Shaping a minibinder against a phage connector protein

The starting design was an 89-residue helical minibinder set against a largely helical face of its target, the phage gp6-like head-tail connector protein from Rufibacter. Every structure and binding effect described here was computed, so each is a plausible estimate rather than a measurement.

Target sequence: METQEKSLEELQEILAKLNLLKAEEAETASMLLAYLHNSLDVFKYMFRNGYTEEQPSHVINYCIMKLEFAKKQIENEEVEEGLAFTKSVIMFFIKETTLAELTEEPETF

Starting binder: SLRKEIVEVLREVRKAFGGNPHFSKHFFLLVRNDSTKEAVAFVRSLARENSDMSPEEIEEFIAKLEEVLKILKGMSDEELKSILREVAQ

The binder's second helix and the loop before it lay against target His58, Asn61 and Tyr62, while its third helix covered target Met65, Phe69 and Phe85. Between these helices, binder Asp34 reached target Tyr62 and Lys66. Each variant was made from the best design so far and compared with it, and all swaps were in the binder.

The first variant put isoleucine in place of Phe17, which touched target Met65, and leucine in place of Glu49, which formed a salt bridge with target Lys72. Predicted affinity decreased. The binder could not be placed reliably, but losing the charge or the ring's surface may have been responsible.

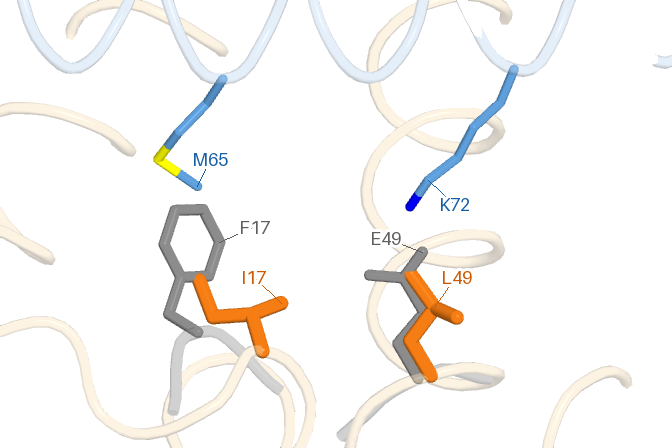
Isoleucine for Phe17 and leucine for Glu49, overlaid on the earlier pose, with old side chains gray, new ones orange, and target Met65 and Lys72 blue. Each close-up shows one of several predicted models, with close polar atoms joined by dashes; a bond that most other predictions lack is treated as absent in the text.

Next came aspartate in place of Glu38, which rested against target Phe85. Computed binding went up, and the swap was kept. The shorter acid still met Phe85, and the backbone of binder Leu30 gained a hydrogen bond to target Tyr62, suggesting a closer fit.

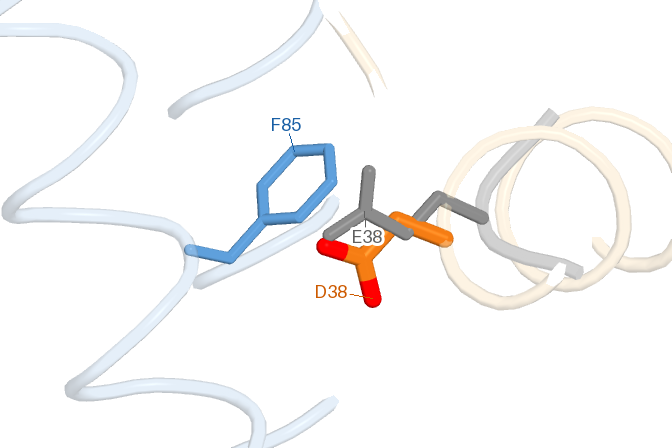
Aspartate in place of Glu38, beside target Phe85.

Isoleucine then replaced His26, which hydrogen-bonded to the backbone of target His58 and touched Asn61 and Tyr62, while aspartate replaced Ser45, a neighbor of target Phe69. The pair was predicted to strengthen binding and was carried forward. Ile26 lay against the same target residues, Asp45 added a salt bridge to target Lys72, and binder Asn20 and His22 gained hydrogen bonds to target Asn61 and Ser57, although the Leu30 bond disappeared. Either nonpolar packing or the new charge pair could have helped.

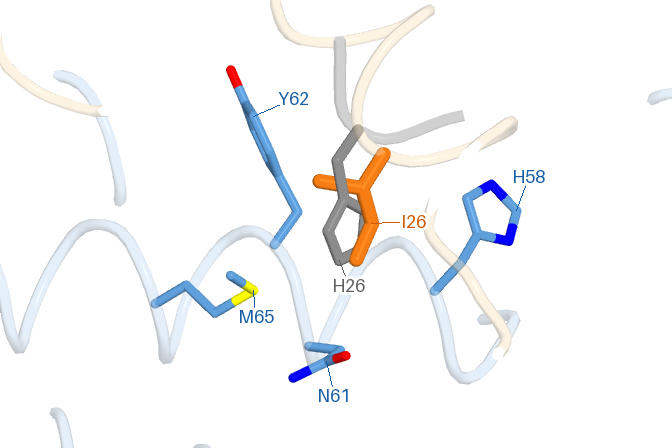
Isoleucine in place of His26, among target His58, Asn61, Tyr62 and Met65.

Tyrosine was tried in place of Asp34, which hydrogen-bonded to target Tyr62 and paired with Lys66. Predicted affinity fell sharply, and no dependable pose emerged. A bulky, neutral ring presumably could not do the work of a small carboxylate.

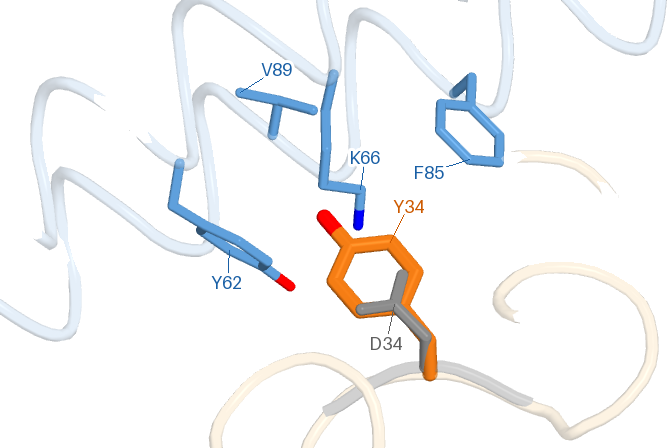
Tyrosine for Asp34, overlaid on the earlier pose near target Tyr62 and Lys66.

Binder Leu29, in contact with target Val59, Tyr62 and Phe92, was changed to phenylalanine. This variant was predicted to bind much more weakly. Its placement was uncertain, but the rigid ring may have fitted poorly in a space that suited leucine.

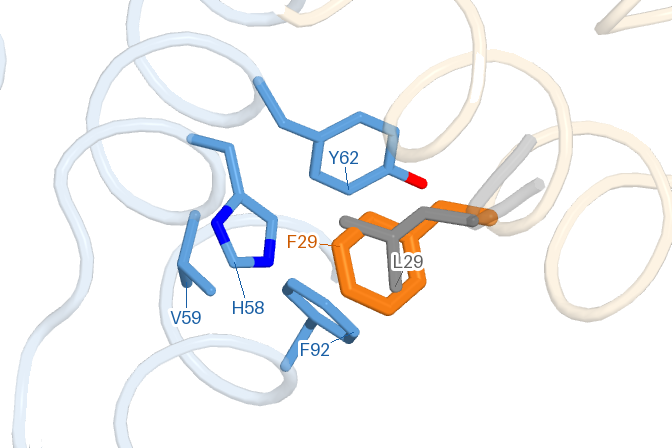
Phenylalanine in place of Leu29, near target Val59, Tyr62 and Phe92.

Another variant combined threonine in place of His22, which bonded to target Ser57, with tyrosine in place of Ile26, which touched target His58, Asn61 and Tyr62. The predicted effect was strongly negative. Without a trustworthy pose, crowding at position 26 and loss of the loop's hydrogen bond both remained possible causes.

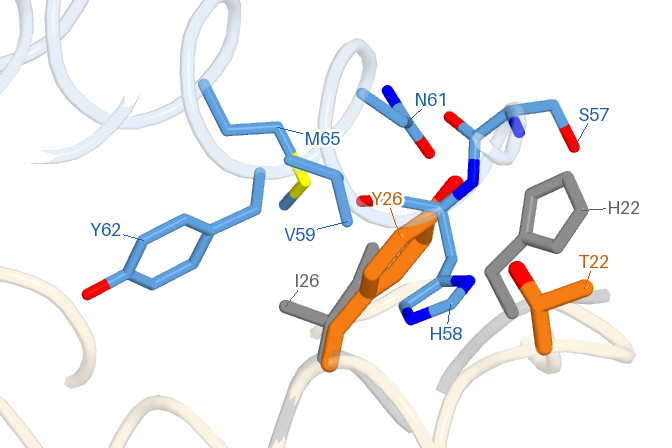
Threonine for His22 and tyrosine for Ile26, overlaid on the earlier pose near target Ser57, His58 and Tyr62.

Valine in place of that same Ile26 was paired with glutamate in place of Asp34, the partner of target Tyr62 and Lys66. Computed binding went down steeply. Glu34 kept both polar interactions, but Val26 no longer reached target Asn61, and binder His22 lost its bond to Ser57. Both swaps preserved chemical character, so side-chain length probably mattered at one or both sites.

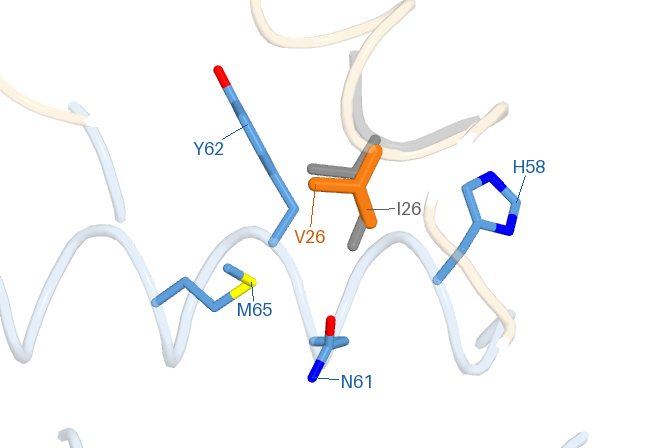
Valine in place of Ile26, near target His58, Asn61 and Tyr62.

Asp34, with its links to target Tyr62 and Lys66, was next changed to valine, alongside isoleucine in place of Thr36, which had no lasting target contact. Predicted affinity decreased greatly, and the pose was unresolved. Valine's side chain can form neither of aspartate's bonds, a likely cause, though the second swap may have contributed.

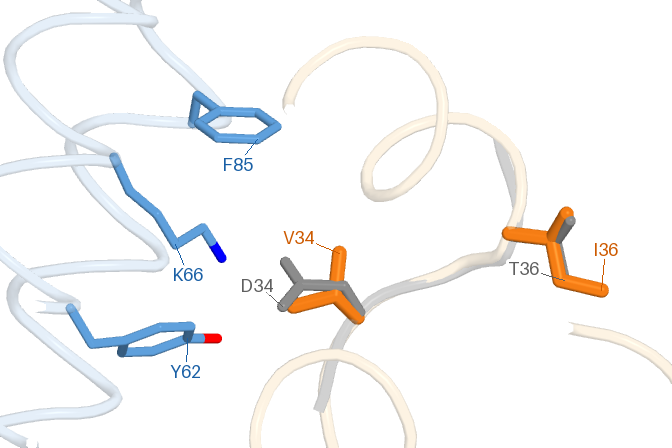
Valine for Asp34 and isoleucine for Thr36, overlaid on the earlier pose near target Tyr62, Lys66 and Phe85.

Phenylalanine took the place of Leu30, which only grazed target Tyr62, and histidine that of Phe42, which lay against target Met65, Lys66 and Phe69. Computed binding was about unchanged, and neither swap was kept. Phe30 met Tyr62 and Lys66, while His42 lacked the Met65 contact, so gains and losses may have balanced.

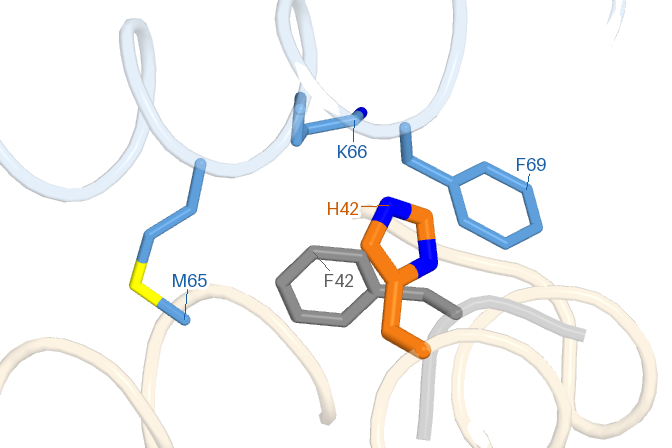
Histidine in place of Phe42, beside target Met65, Lys66 and Phe69.

Tyrosine in place of Phe17 added a hydroxyl to the ring touching target Met65. The swap was predicted to weaken binding substantially. That contact survived, but binder Ala41 lost touch with target Phe69, and binder Phe42 with Lys66. Accommodating the polar group may have shifted the third helix.

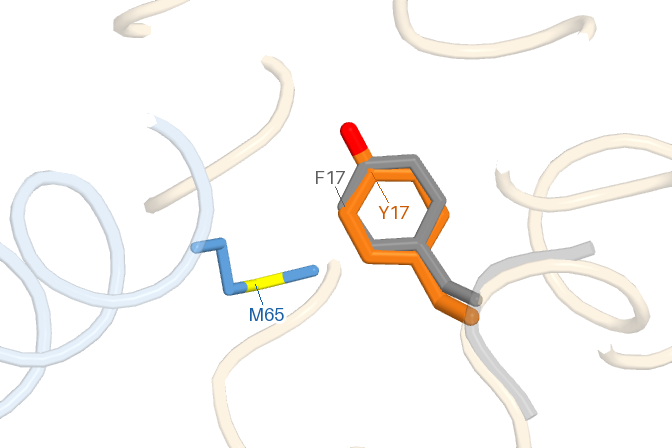
Tyrosine in place of Phe17, beside target Met65.

Tyrosine was also tried in place of Phe42, over target Met65, Lys66 and Phe69, together with glutamine in place of Lys81, which touched target Phe109. The predicted effect was negative. Tyr42 additionally reached target Phe85 and Gln81 stayed on Phe109, but binder Asp38, Leu46 and Arg85 lost contacts, perhaps outweighing that gain.

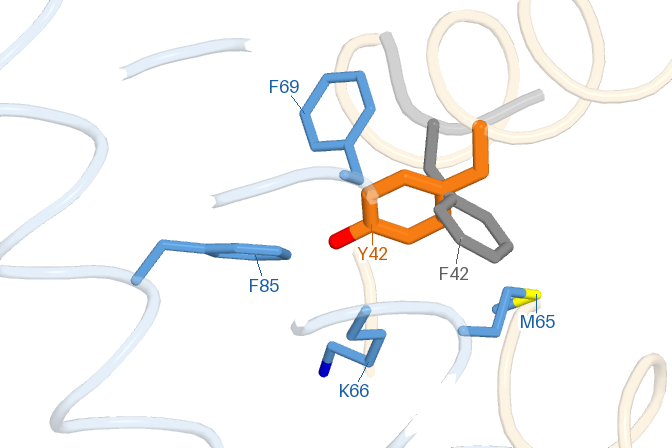
Tyrosine in place of Phe42, among target Met65, Lys66, Phe69 and Phe85.

At the same patch, isoleucine alone replaced Phe42. Predicted affinity increased, making this the best design so far. Ile42 kept target Met65 and Phe69 and exchanged Lys66 for Phe85, while binder Ile26 gained contact with Met65 and Leu46 lost it. The compact, branched side chain seemed to fit this hydrophobic surface better than the ring.

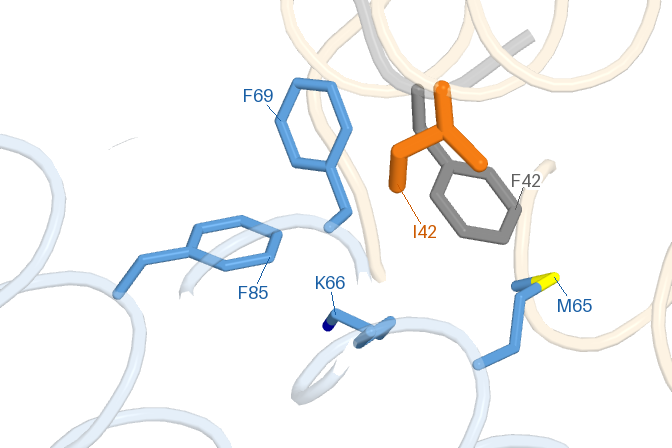
Isoleucine in place of Phe42, among target Met65, Lys66, Phe69 and Phe85.

The next variant had aspartate in place of His22, which contacted target Ser57, His58 and Asn61, and lysine in place of Ser82, which had no regular target partner. Computed binding held level, and the pair was set aside. Asp22 retained only His58 and Lys82 found no partner, so the contacts did not explain the tolerance.

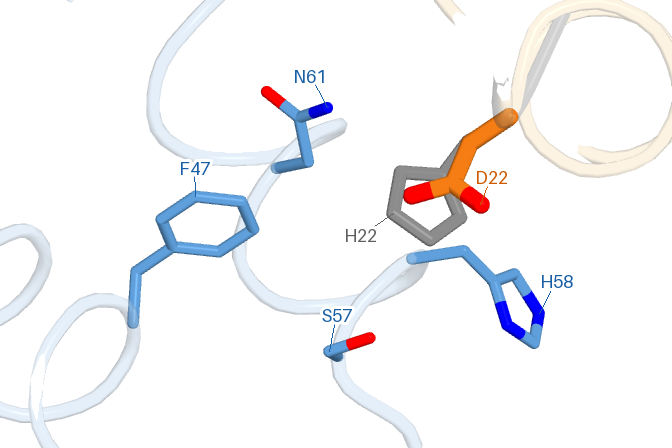
Aspartate in place of His22, near target Ser57, His58 and Asn61.

Phenylalanine in place of Leu29, now touching target Val59 and Tyr62, was tried again with Ile42 present. The variant was predicted to bind more weakly. The ring added target His58, and binder Asn20 bonded to Asn61, so the contacts offered no clear cause. As before, the ring's shape may have been unsuitable.

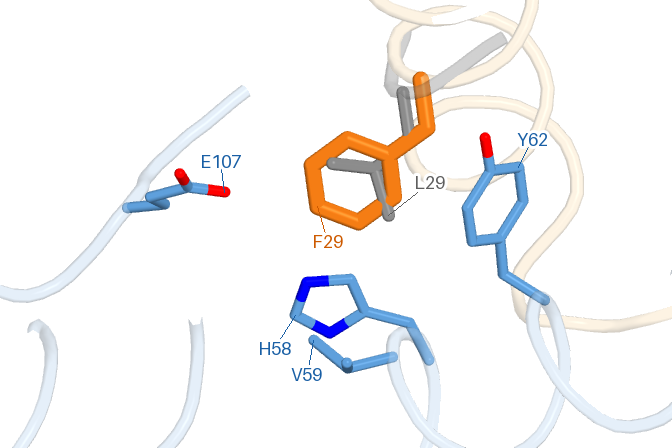
Phenylalanine in place of Leu29, near target His58, Val59 and Tyr62.

Binder Leu30, by now resting on target Tyr62 and Met65, was changed to phenylalanine on its own. The predicted effect was roughly neutral, and leucine stayed. Phe30 traded Met65 for Lys66, and binder Ile42 also lost Met65, suggesting that the extra bulk merely redistributed the packing.

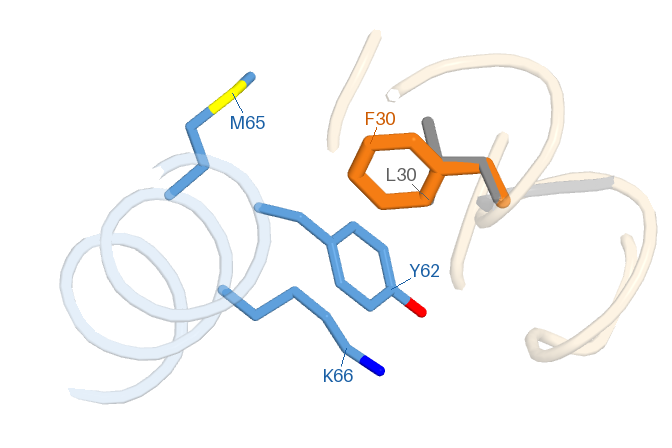
Phenylalanine in place of Leu30, beside target Tyr62, Met65 and Lys66.

Glutamine then replaced His22, still bonded to target Ser57, and methionine replaced Ile26, which touched target Asn61, Tyr62 and Met65. This variant was predicted to bind more tightly, and both swaps were kept. Gln22 touched His58 and hydrogen-bonded to Asn61 instead, Met26 kept isoleucine's partners, and binder contacts with target Phe109 fell away. The new bond or methionine's flexibility could have accounted for the gain.

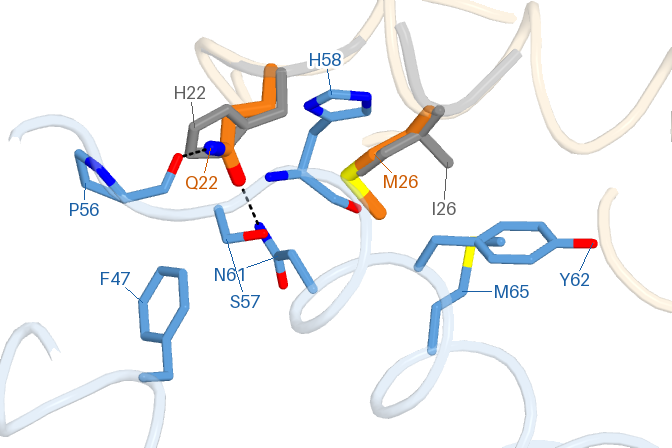
Glutamine for His22 and methionine for Ile26, near target His58, Asn61, Tyr62 and Met65.

Leucine in place of Ile42, on target Met65, Phe69 and Phe85, was combined with tryptophan in place of Asp45, which touched Phe69 and paired with target Lys72. Predicted affinity stayed about the same, and neither was adopted. Leu42 traded Phe85 for Lys66, while Trp45 spread over target Glu68, Phe69 and Lys72. Added packing may have offset the loss of the salt bridges from binder positions 45 and 49.

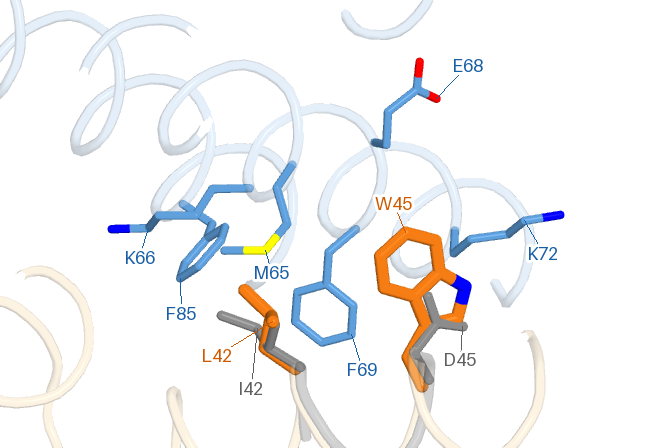
Leucine for Ile42 and tryptophan for Asp45, near target Met65, Glu68, Phe69 and Lys72.

The best design overall carried Gln22, Met26, Asp38, Ile42 and Asp45. It was predicted to bind far more tightly than the start, with a confidently modelled interface.

Final binder: SLRKEIVEVLREVRKAFGGNPQFSKMFFLLVRNDSTKDAVAIVRDLARENSDMSPEEIEEFIAKLEEVLKILKGMSDEELKSILREVAQ

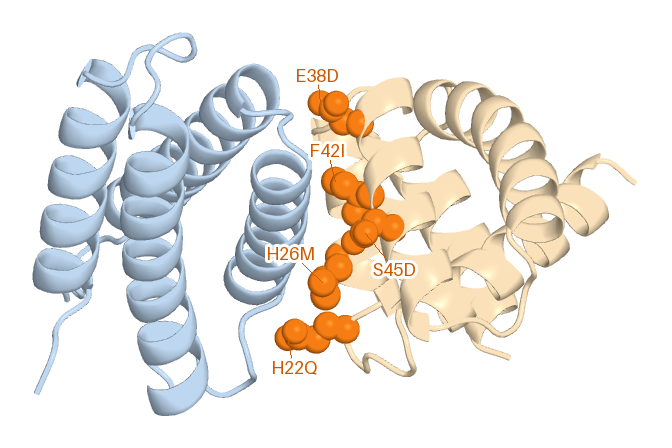
The final complex, with the target pale blue, the binder pale orange and side chains changed from the start as orange spheres.

Taken together, the predictions favored closely fitted nonpolar side chains over target Tyr62, Met65, Phe69 and Phe85: phenylalanine at binder position 17, leucine at 29 and isoleucine at 42. Methionine or isoleucine appeared to suit position 26, though neither was tested alone. Around this core they favored short acids, with aspartate at 34 for target Tyr62 and Lys66, and at 38 beside Phe85. Acids at 45 and 49 facing target Lys72, and glutamine at 22 facing Asn61, had support only from paired swaps.

The predictions argued against replacing Asp34, adding a hydroxyl at 17 or placing phenylalanine at 29 and, less certainly, against tyrosine at 26 or 42. Extra bulk was tolerated at 30 and, in one pairing, at 45, but brought no computed benefit.